# Designing a nanobody against a Campylobacterales nucleotidyltransferase

A phenylalanine sits on a helical face of this Campylobacterales nucleotidyltransferase, amid leucines, valines and charged side chains.

Target sequence: MTVEKESLNEIEKAGLIQFFEVGFELAWKVMKDYLVAEGYEVKSPRESIKQAFQYGLIDDGALWLEALEKRNLSAHTYDETILDELEKLIVQTYYPMMEKLYDVLAKKTC

Starting nanobody: QLQLVESGGGLVQPGGSLRLSCEASGSIDSEQFMAWYRQAPGKQRELVAWILPPGFKKYADSVKGRFTISRDNAKNTVYLQMNSLRPEDTAIYYCAAFQFYPGEFYMHWGKGTPVTVSS

That phenylalanine is target F19; numbering runs sequentially along each chain, not by an antibody scheme. All structures and outcomes here are computed, with no experiment behind them. Each design mutates the parent, the best nanobody so far.

## F105->Y and M107->F

The starting nanobody cannot be placed reliably, so these CDR3 residues have no known contacts. Do F105->Y and M107->F enhance affinity, reduce it or leave it unchanged?

They enhance predicted affinity and carry forward. Y105 lies against target L16, E87 and V91 and hydrogen-bonds to E87, while F107 covers target E12 and G15. The added hydroxyl and ring may both help anchor the loop.

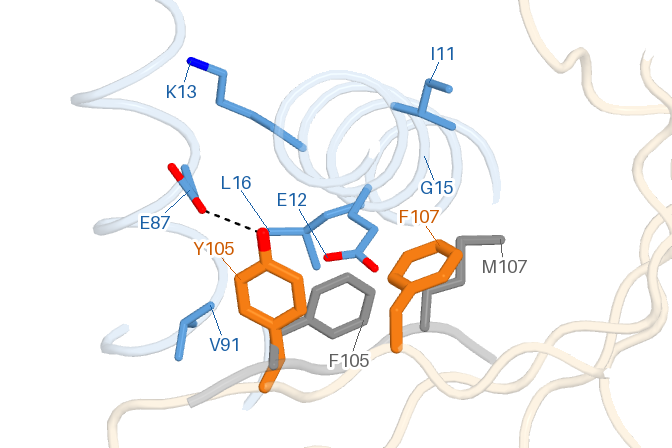
F105->Y and M107->F, with old side chains gray, new ones orange, and target residues including G15, L16 and E87 blue. These views use one predicted model apiece and draw its polar contacts as dashes; a bond that most other predictions lack is treated as absent in the text.

## L52->Q and F100->Y

In CDR2, L52 touches target L26; in CDR3, F100 meets target L16, F19 and Y95. Do L52->Q and F100->Y improve recognition?

No, predicted recognition worsens sharply, leaving no dependable pose. Both mutations add polar groups at largely hydrophobic contacts, so either could be responsible.

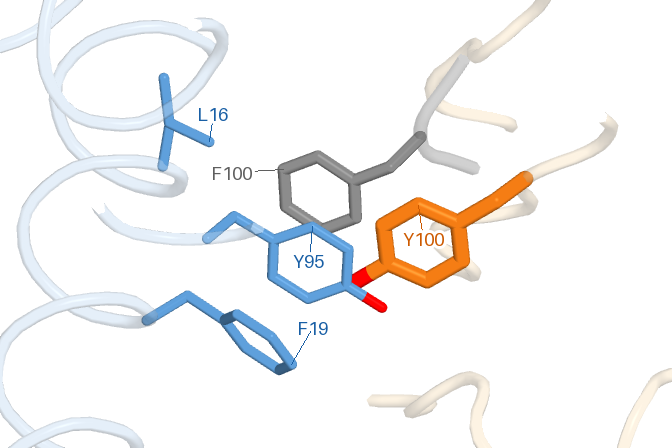
F100->Y laid onto the parent's pose, beside target L16, F19 and Y95.

## F98->L and F100->I

CDR3's F98 rests on target F19, and F100 on target L16, F19 and Y95. Should F98->L and F100->I enhance or reduce affinity?

They are expected to enhance it, and both are kept. I100 retains those partners, L98 adds target L16, and Y105 gains target E12, although binder W50 leaves F19. Smaller aliphatic side chains may fit around the target's ring more easily.

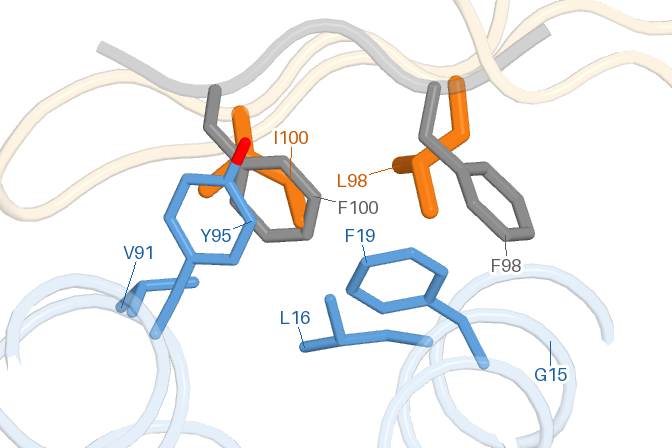
F98->L and F100->I among target L16, F19 and Y95.

## F33->Q, L98->F and G103->S

CDR1's F33 touches target F19, L98 meets target L16 and F19, and CDR3's G103 hydrogen-bonds to target V91, backbone to backbone. Does a design with F33->Q, L98->F and G103->S bind less well than the parent?

Yes, far less well in the prediction, with no settled placement. Disturbed packing around target F19 is a plausible cause.

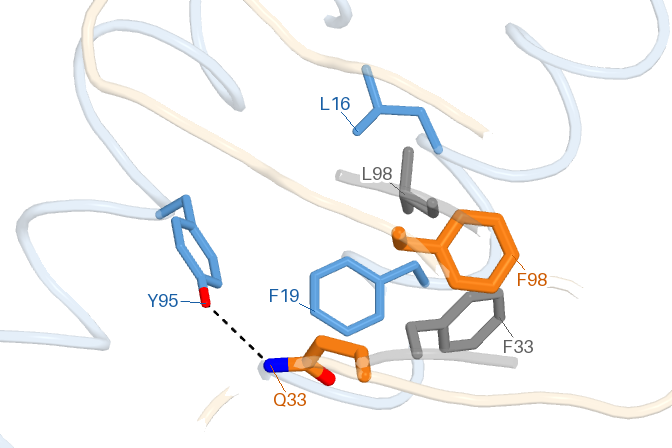
F33->Q and L98->F near target L16, F19 and Y95.

## L98->K and Y101->G

L98 sits against target L16 and F19, while CDR3's Y101 grazes target V91. Would L98->K and Y101->G make binding weaker or stronger?

Much weaker, by prediction, and no clear pose emerges. Lysine may bury a charge, and glycine may loosen the loop.

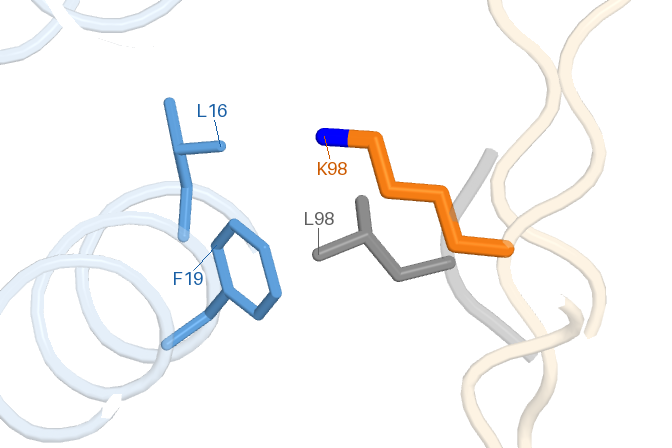
L98->K overlaid on the parent's pose, by target L16 and F19.

## G103->L, E104->Y and Y105->K

G103 hydrogen-bonds to target V91, E104 brushes it, and Y105 spans target E12, L16, E87 and V91. Are G103->L, E104->Y and Y105->K enhancing, reducing or neutral?

They strongly reduce computed affinity, and the placement becomes uncertain. Flexible lysine probably cannot replace tyrosine's ring, though the neighbouring mutations may contribute.

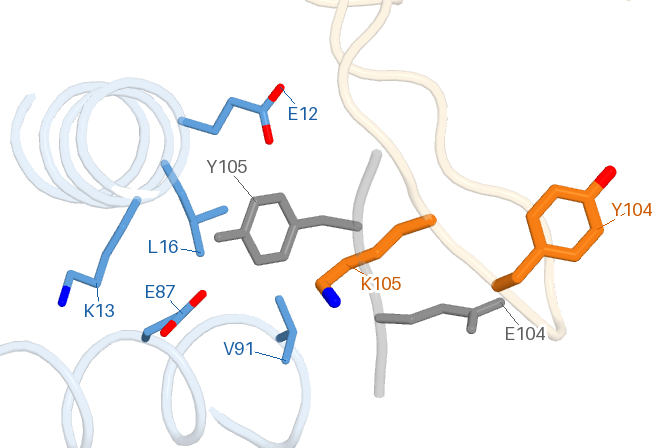
E104->Y and Y105->K on the parent's pose, near target E12, L16, E87 and V91.

## L98->A, I100->H and E104->R

L98 and I100 share target L16 and F19, I100 also reaches target Y95, and E104 skims target V91. Is recognition better with L98->A, I100->H and E104->R?

No, modelled recognition is far worse, without a reliable complex. Alanine removes bulk and histidine adds polarity, both likely costs on this greasy patch.

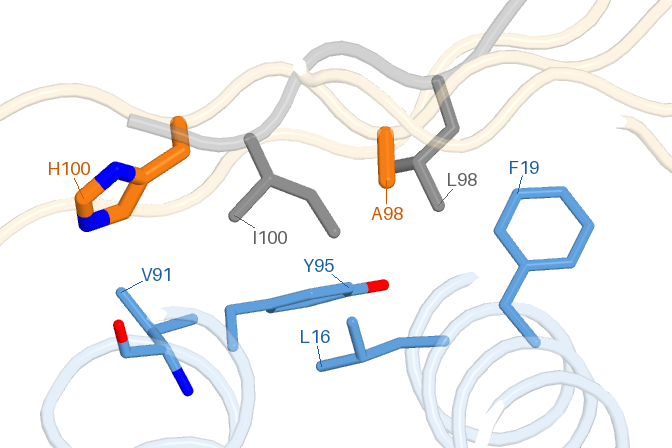
L98->A and I100->H with target L16, F19 and Y95.

## L98->A and F107->Y

L98 contacts target L16 and F19, and F107 lies over target E12 and G15. Are L98->A and F107->Y expected to raise or lower affinity?

They are expected to lower it greatly, and the pose is unresolved. Alanine may leave a cavity, or the new hydroxyl may lack room against the helix.

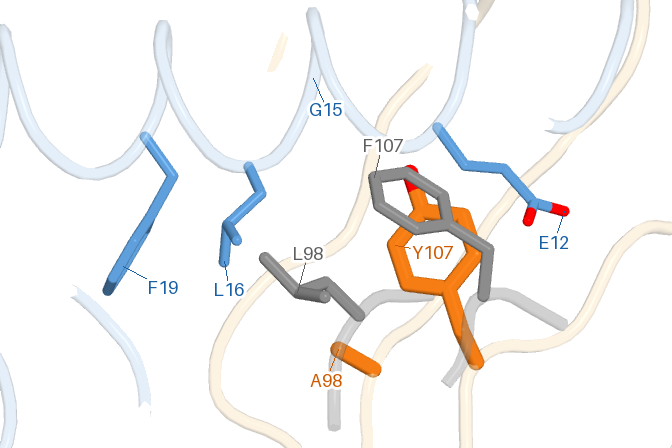
L98->A and F107->Y on the parent's pose, with target E12, G15, L16 and F19.

## G103->W, E104->V and Y105->M

All three residues reach target V91, E104 only faintly, and Y105 hydrogen-bonds to target E87. With G103->W, E104->V and Y105->M, does the nanobody bind less well?

Yes, predicted binding is far poorer, with no trustworthy placement. Methionine lacks tyrosine's ring and hydroxyl, which may explain part of the loss.

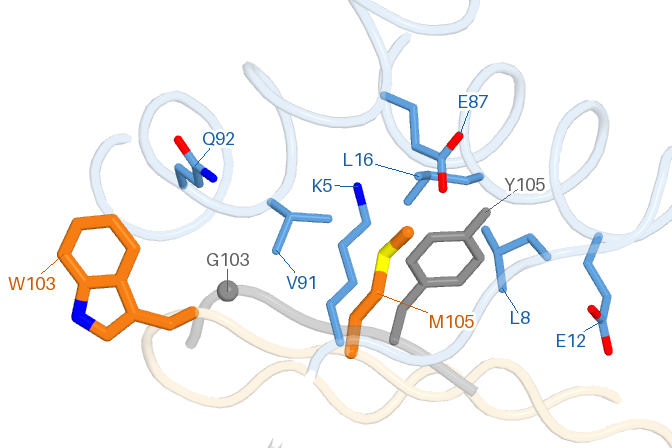
G103->W and Y105->M near target L16, E87, V91 and Q92.

## G103->I and Y105->I

G103 hydrogen-bonds to target V91, and Y105 to target E87. Would G103->I and Y105->I weaken or strengthen binding?

They are predicted to weaken it severely, and no convincing pose remains. Isoleucine cannot supply the side-chain bond to target E87, though its effect is not separated from that at binder position 103.

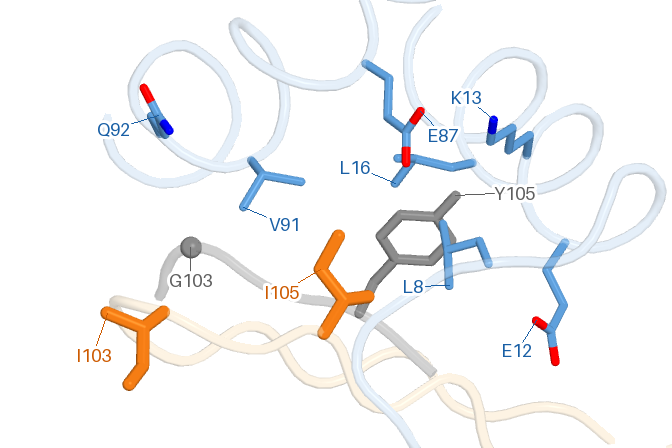
G103->I and Y105->I beside target L16, E87 and V91.

## L98->V and Y105->W

L98 meets target L16 and F19; Y105 nestles among target E12, L16, E87 and V91. Do L98->V and Y105->W count as enhancing, reducing or neutral?

They markedly reduce predicted affinity, leaving the pose in doubt. Both mutations are conservative, so shape probably matters: valine may be too short, or tryptophan too broad.

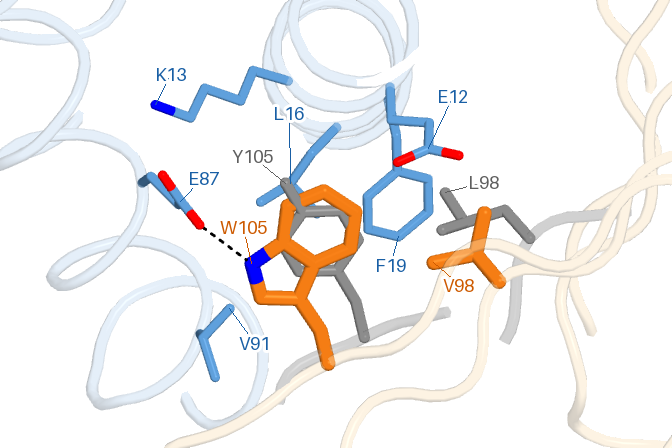
L98->V and Y105->W with target L16, F19, E87 and V91.

## P53->R, K58->A and G103->Y

In CDR2, P53 has no lasting contact and K58 grazes target V22; G103 bonds to the backbone of target V91. Do P53->R, K58->A and G103->Y improve recognition?

Yes, predicted recognition improves, and this becomes the parent. R53 brushes target Y102 and A106, A58 meets target L26, and Y103 rests on target Q92. The pose shifts: framework Y37 hydrogen-bonds to the backbone of target G15, and the backbone of binder L47 to target Q18. Some contacts go, including I100's with target L16. Better overall seating may explain the gain, which no single mutation can claim.

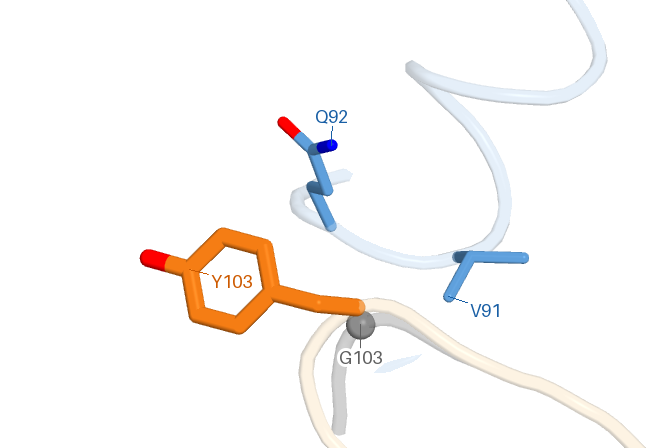
G103->Y beside target V91 and Q92.

## Q32->A and Y101->P

CDR1's Q32 has no consistent partner, and Y101 just reaches target V91. Should Q32->A and Y101->P enhance or reduce affinity?

A large reduction is expected, with no firm placement. Such sparse contacts do not explain it; proline may distort CDR3.

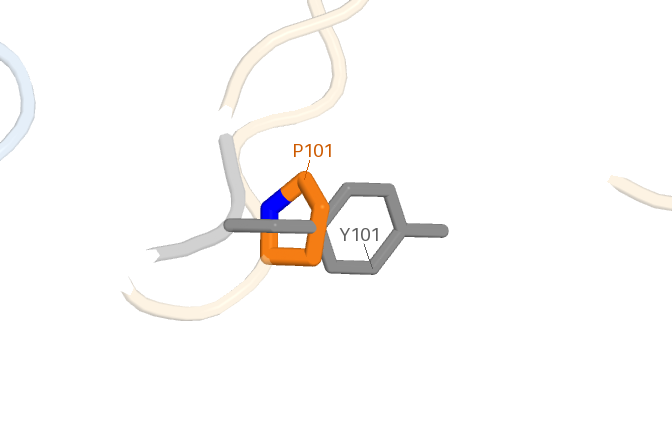
Y101->P, with no target residue close enough to draw.

## Y101->P and E104->S

Both residues only skim target V91. Does the design with Y101->P and E104->S bind less well than the parent?

Yes, far less well, as modelled. P101 loses steady contact and S104 grazes target E4. Binder R45 and R53 gain hydrogen bonds, but I100 leaves target F19 and Y103 leaves target Q92, suggesting a displaced loop.

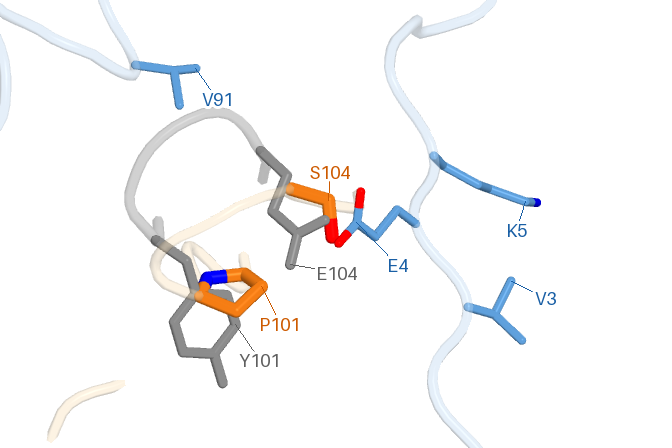
Y101->P and E104->S with target E4 and V91.

## L52->V and Y101->P

L52 now lacks a stable contact, and Y101 lightly touches target V91. Would binding be weaker or stronger with L52->V and Y101->P?

Much weaker, the prediction says. Neither new residue holds the target steadily, and I100 again loses target F19. The shared proline is the likely cause, although it is not tested alone.

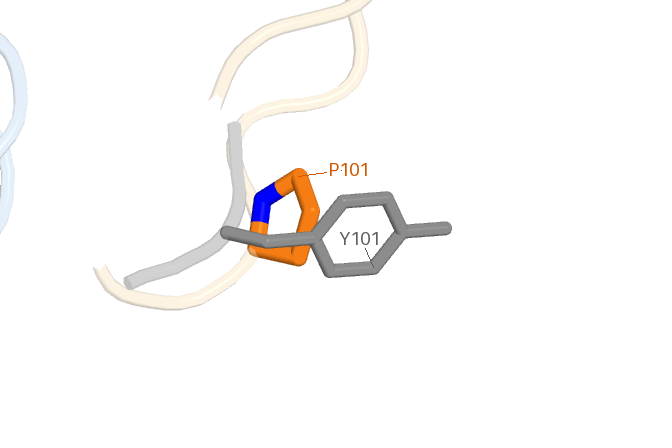
Y101->P, with no target residue within drawing distance.

## L98->F and F107->M

L98 touches target F19, and F107 covers target E12, G15 and L16. Are the reversions L98->F and F107->M enhancing, reducing or neutral?

They sharply reduce computed affinity. F98 still meets target F19, but M107 misses target L16. Although binder R45 gains a hydrogen bond, I100 loses target F19 and framework W109 loses target E12. The parent's pair may help position its neighbours.

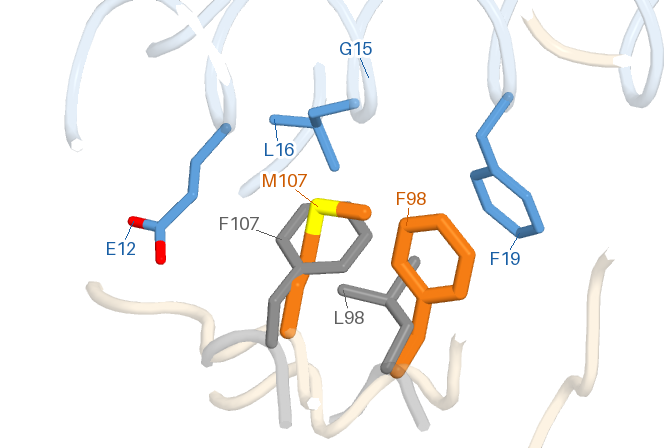
L98->F and F107->M against target E12, G15, L16 and F19.

## F33->L and A58->W

F33 lies against target F19 and Y95, and A58 against target L26. Do F33->L and A58->W give better recognition?

No, predicted recognition falls steeply, and the nanobody has no secure pose. Leucine may give up aromatic packing, while tryptophan may crowd the helix.

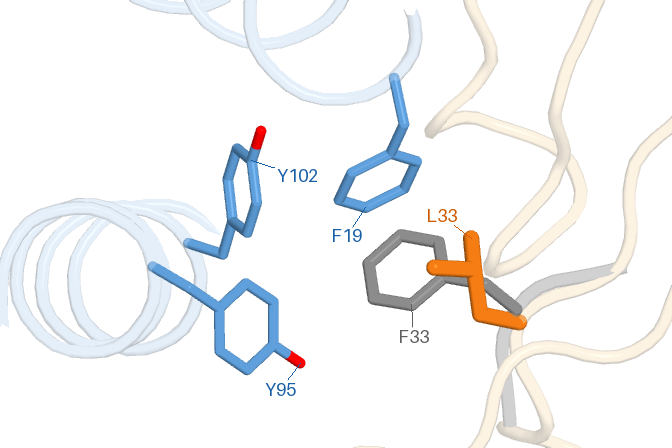
F33->L laid onto the parent's pose, near target F19, Y95 and Y102.

## What does this target want from a binder?

The best design carries P53->R, K58->A, F98->L, F100->I, G103->Y, F105->Y and M107->F. Its predicted binding is far better than the start's, with moderate confidence in the interface.

Final nanobody: QLQLVESGGGLVQPGGSLRLSCEASGSIDSEQFMAWYRQAPGKQRELVAWILRPGFKAYADSVKGRFTISRDNAKNTVYLQMNSLRPEDTAIYYCAALQIYPYEYYFHWGKGTPVTVSS

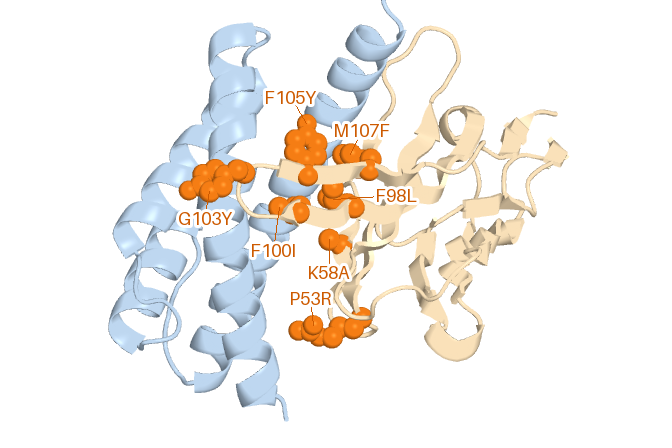
The final complex, with the target pale blue, the binder pale orange and mutated side chains as orange spheres.

The predictions favor a hydrophobic cluster around target F19: aromatic F33 and W50 with aliphatic L98 and I100. They also favor tyrosine at binder position 105, bonding to target E87, and phenylalanine at 107 over target G15. Small A58 fits against target L26, while binder F56 and Y103 meet target Y102 and Q92, respectively.

The framework contributes too. Binder Y37, L47 and W109 hydrogen-bond to target G15, Q18 and E12, respectively, and binder K64 forms a salt bridge with target E25, despite like charges nearby.

The predictions disfavor designs that put polar groups in the cluster, resize L98, replace Y105 or F107, or place proline at binder position 101. Because the mutations come in groups, each single-position preference remains an inference.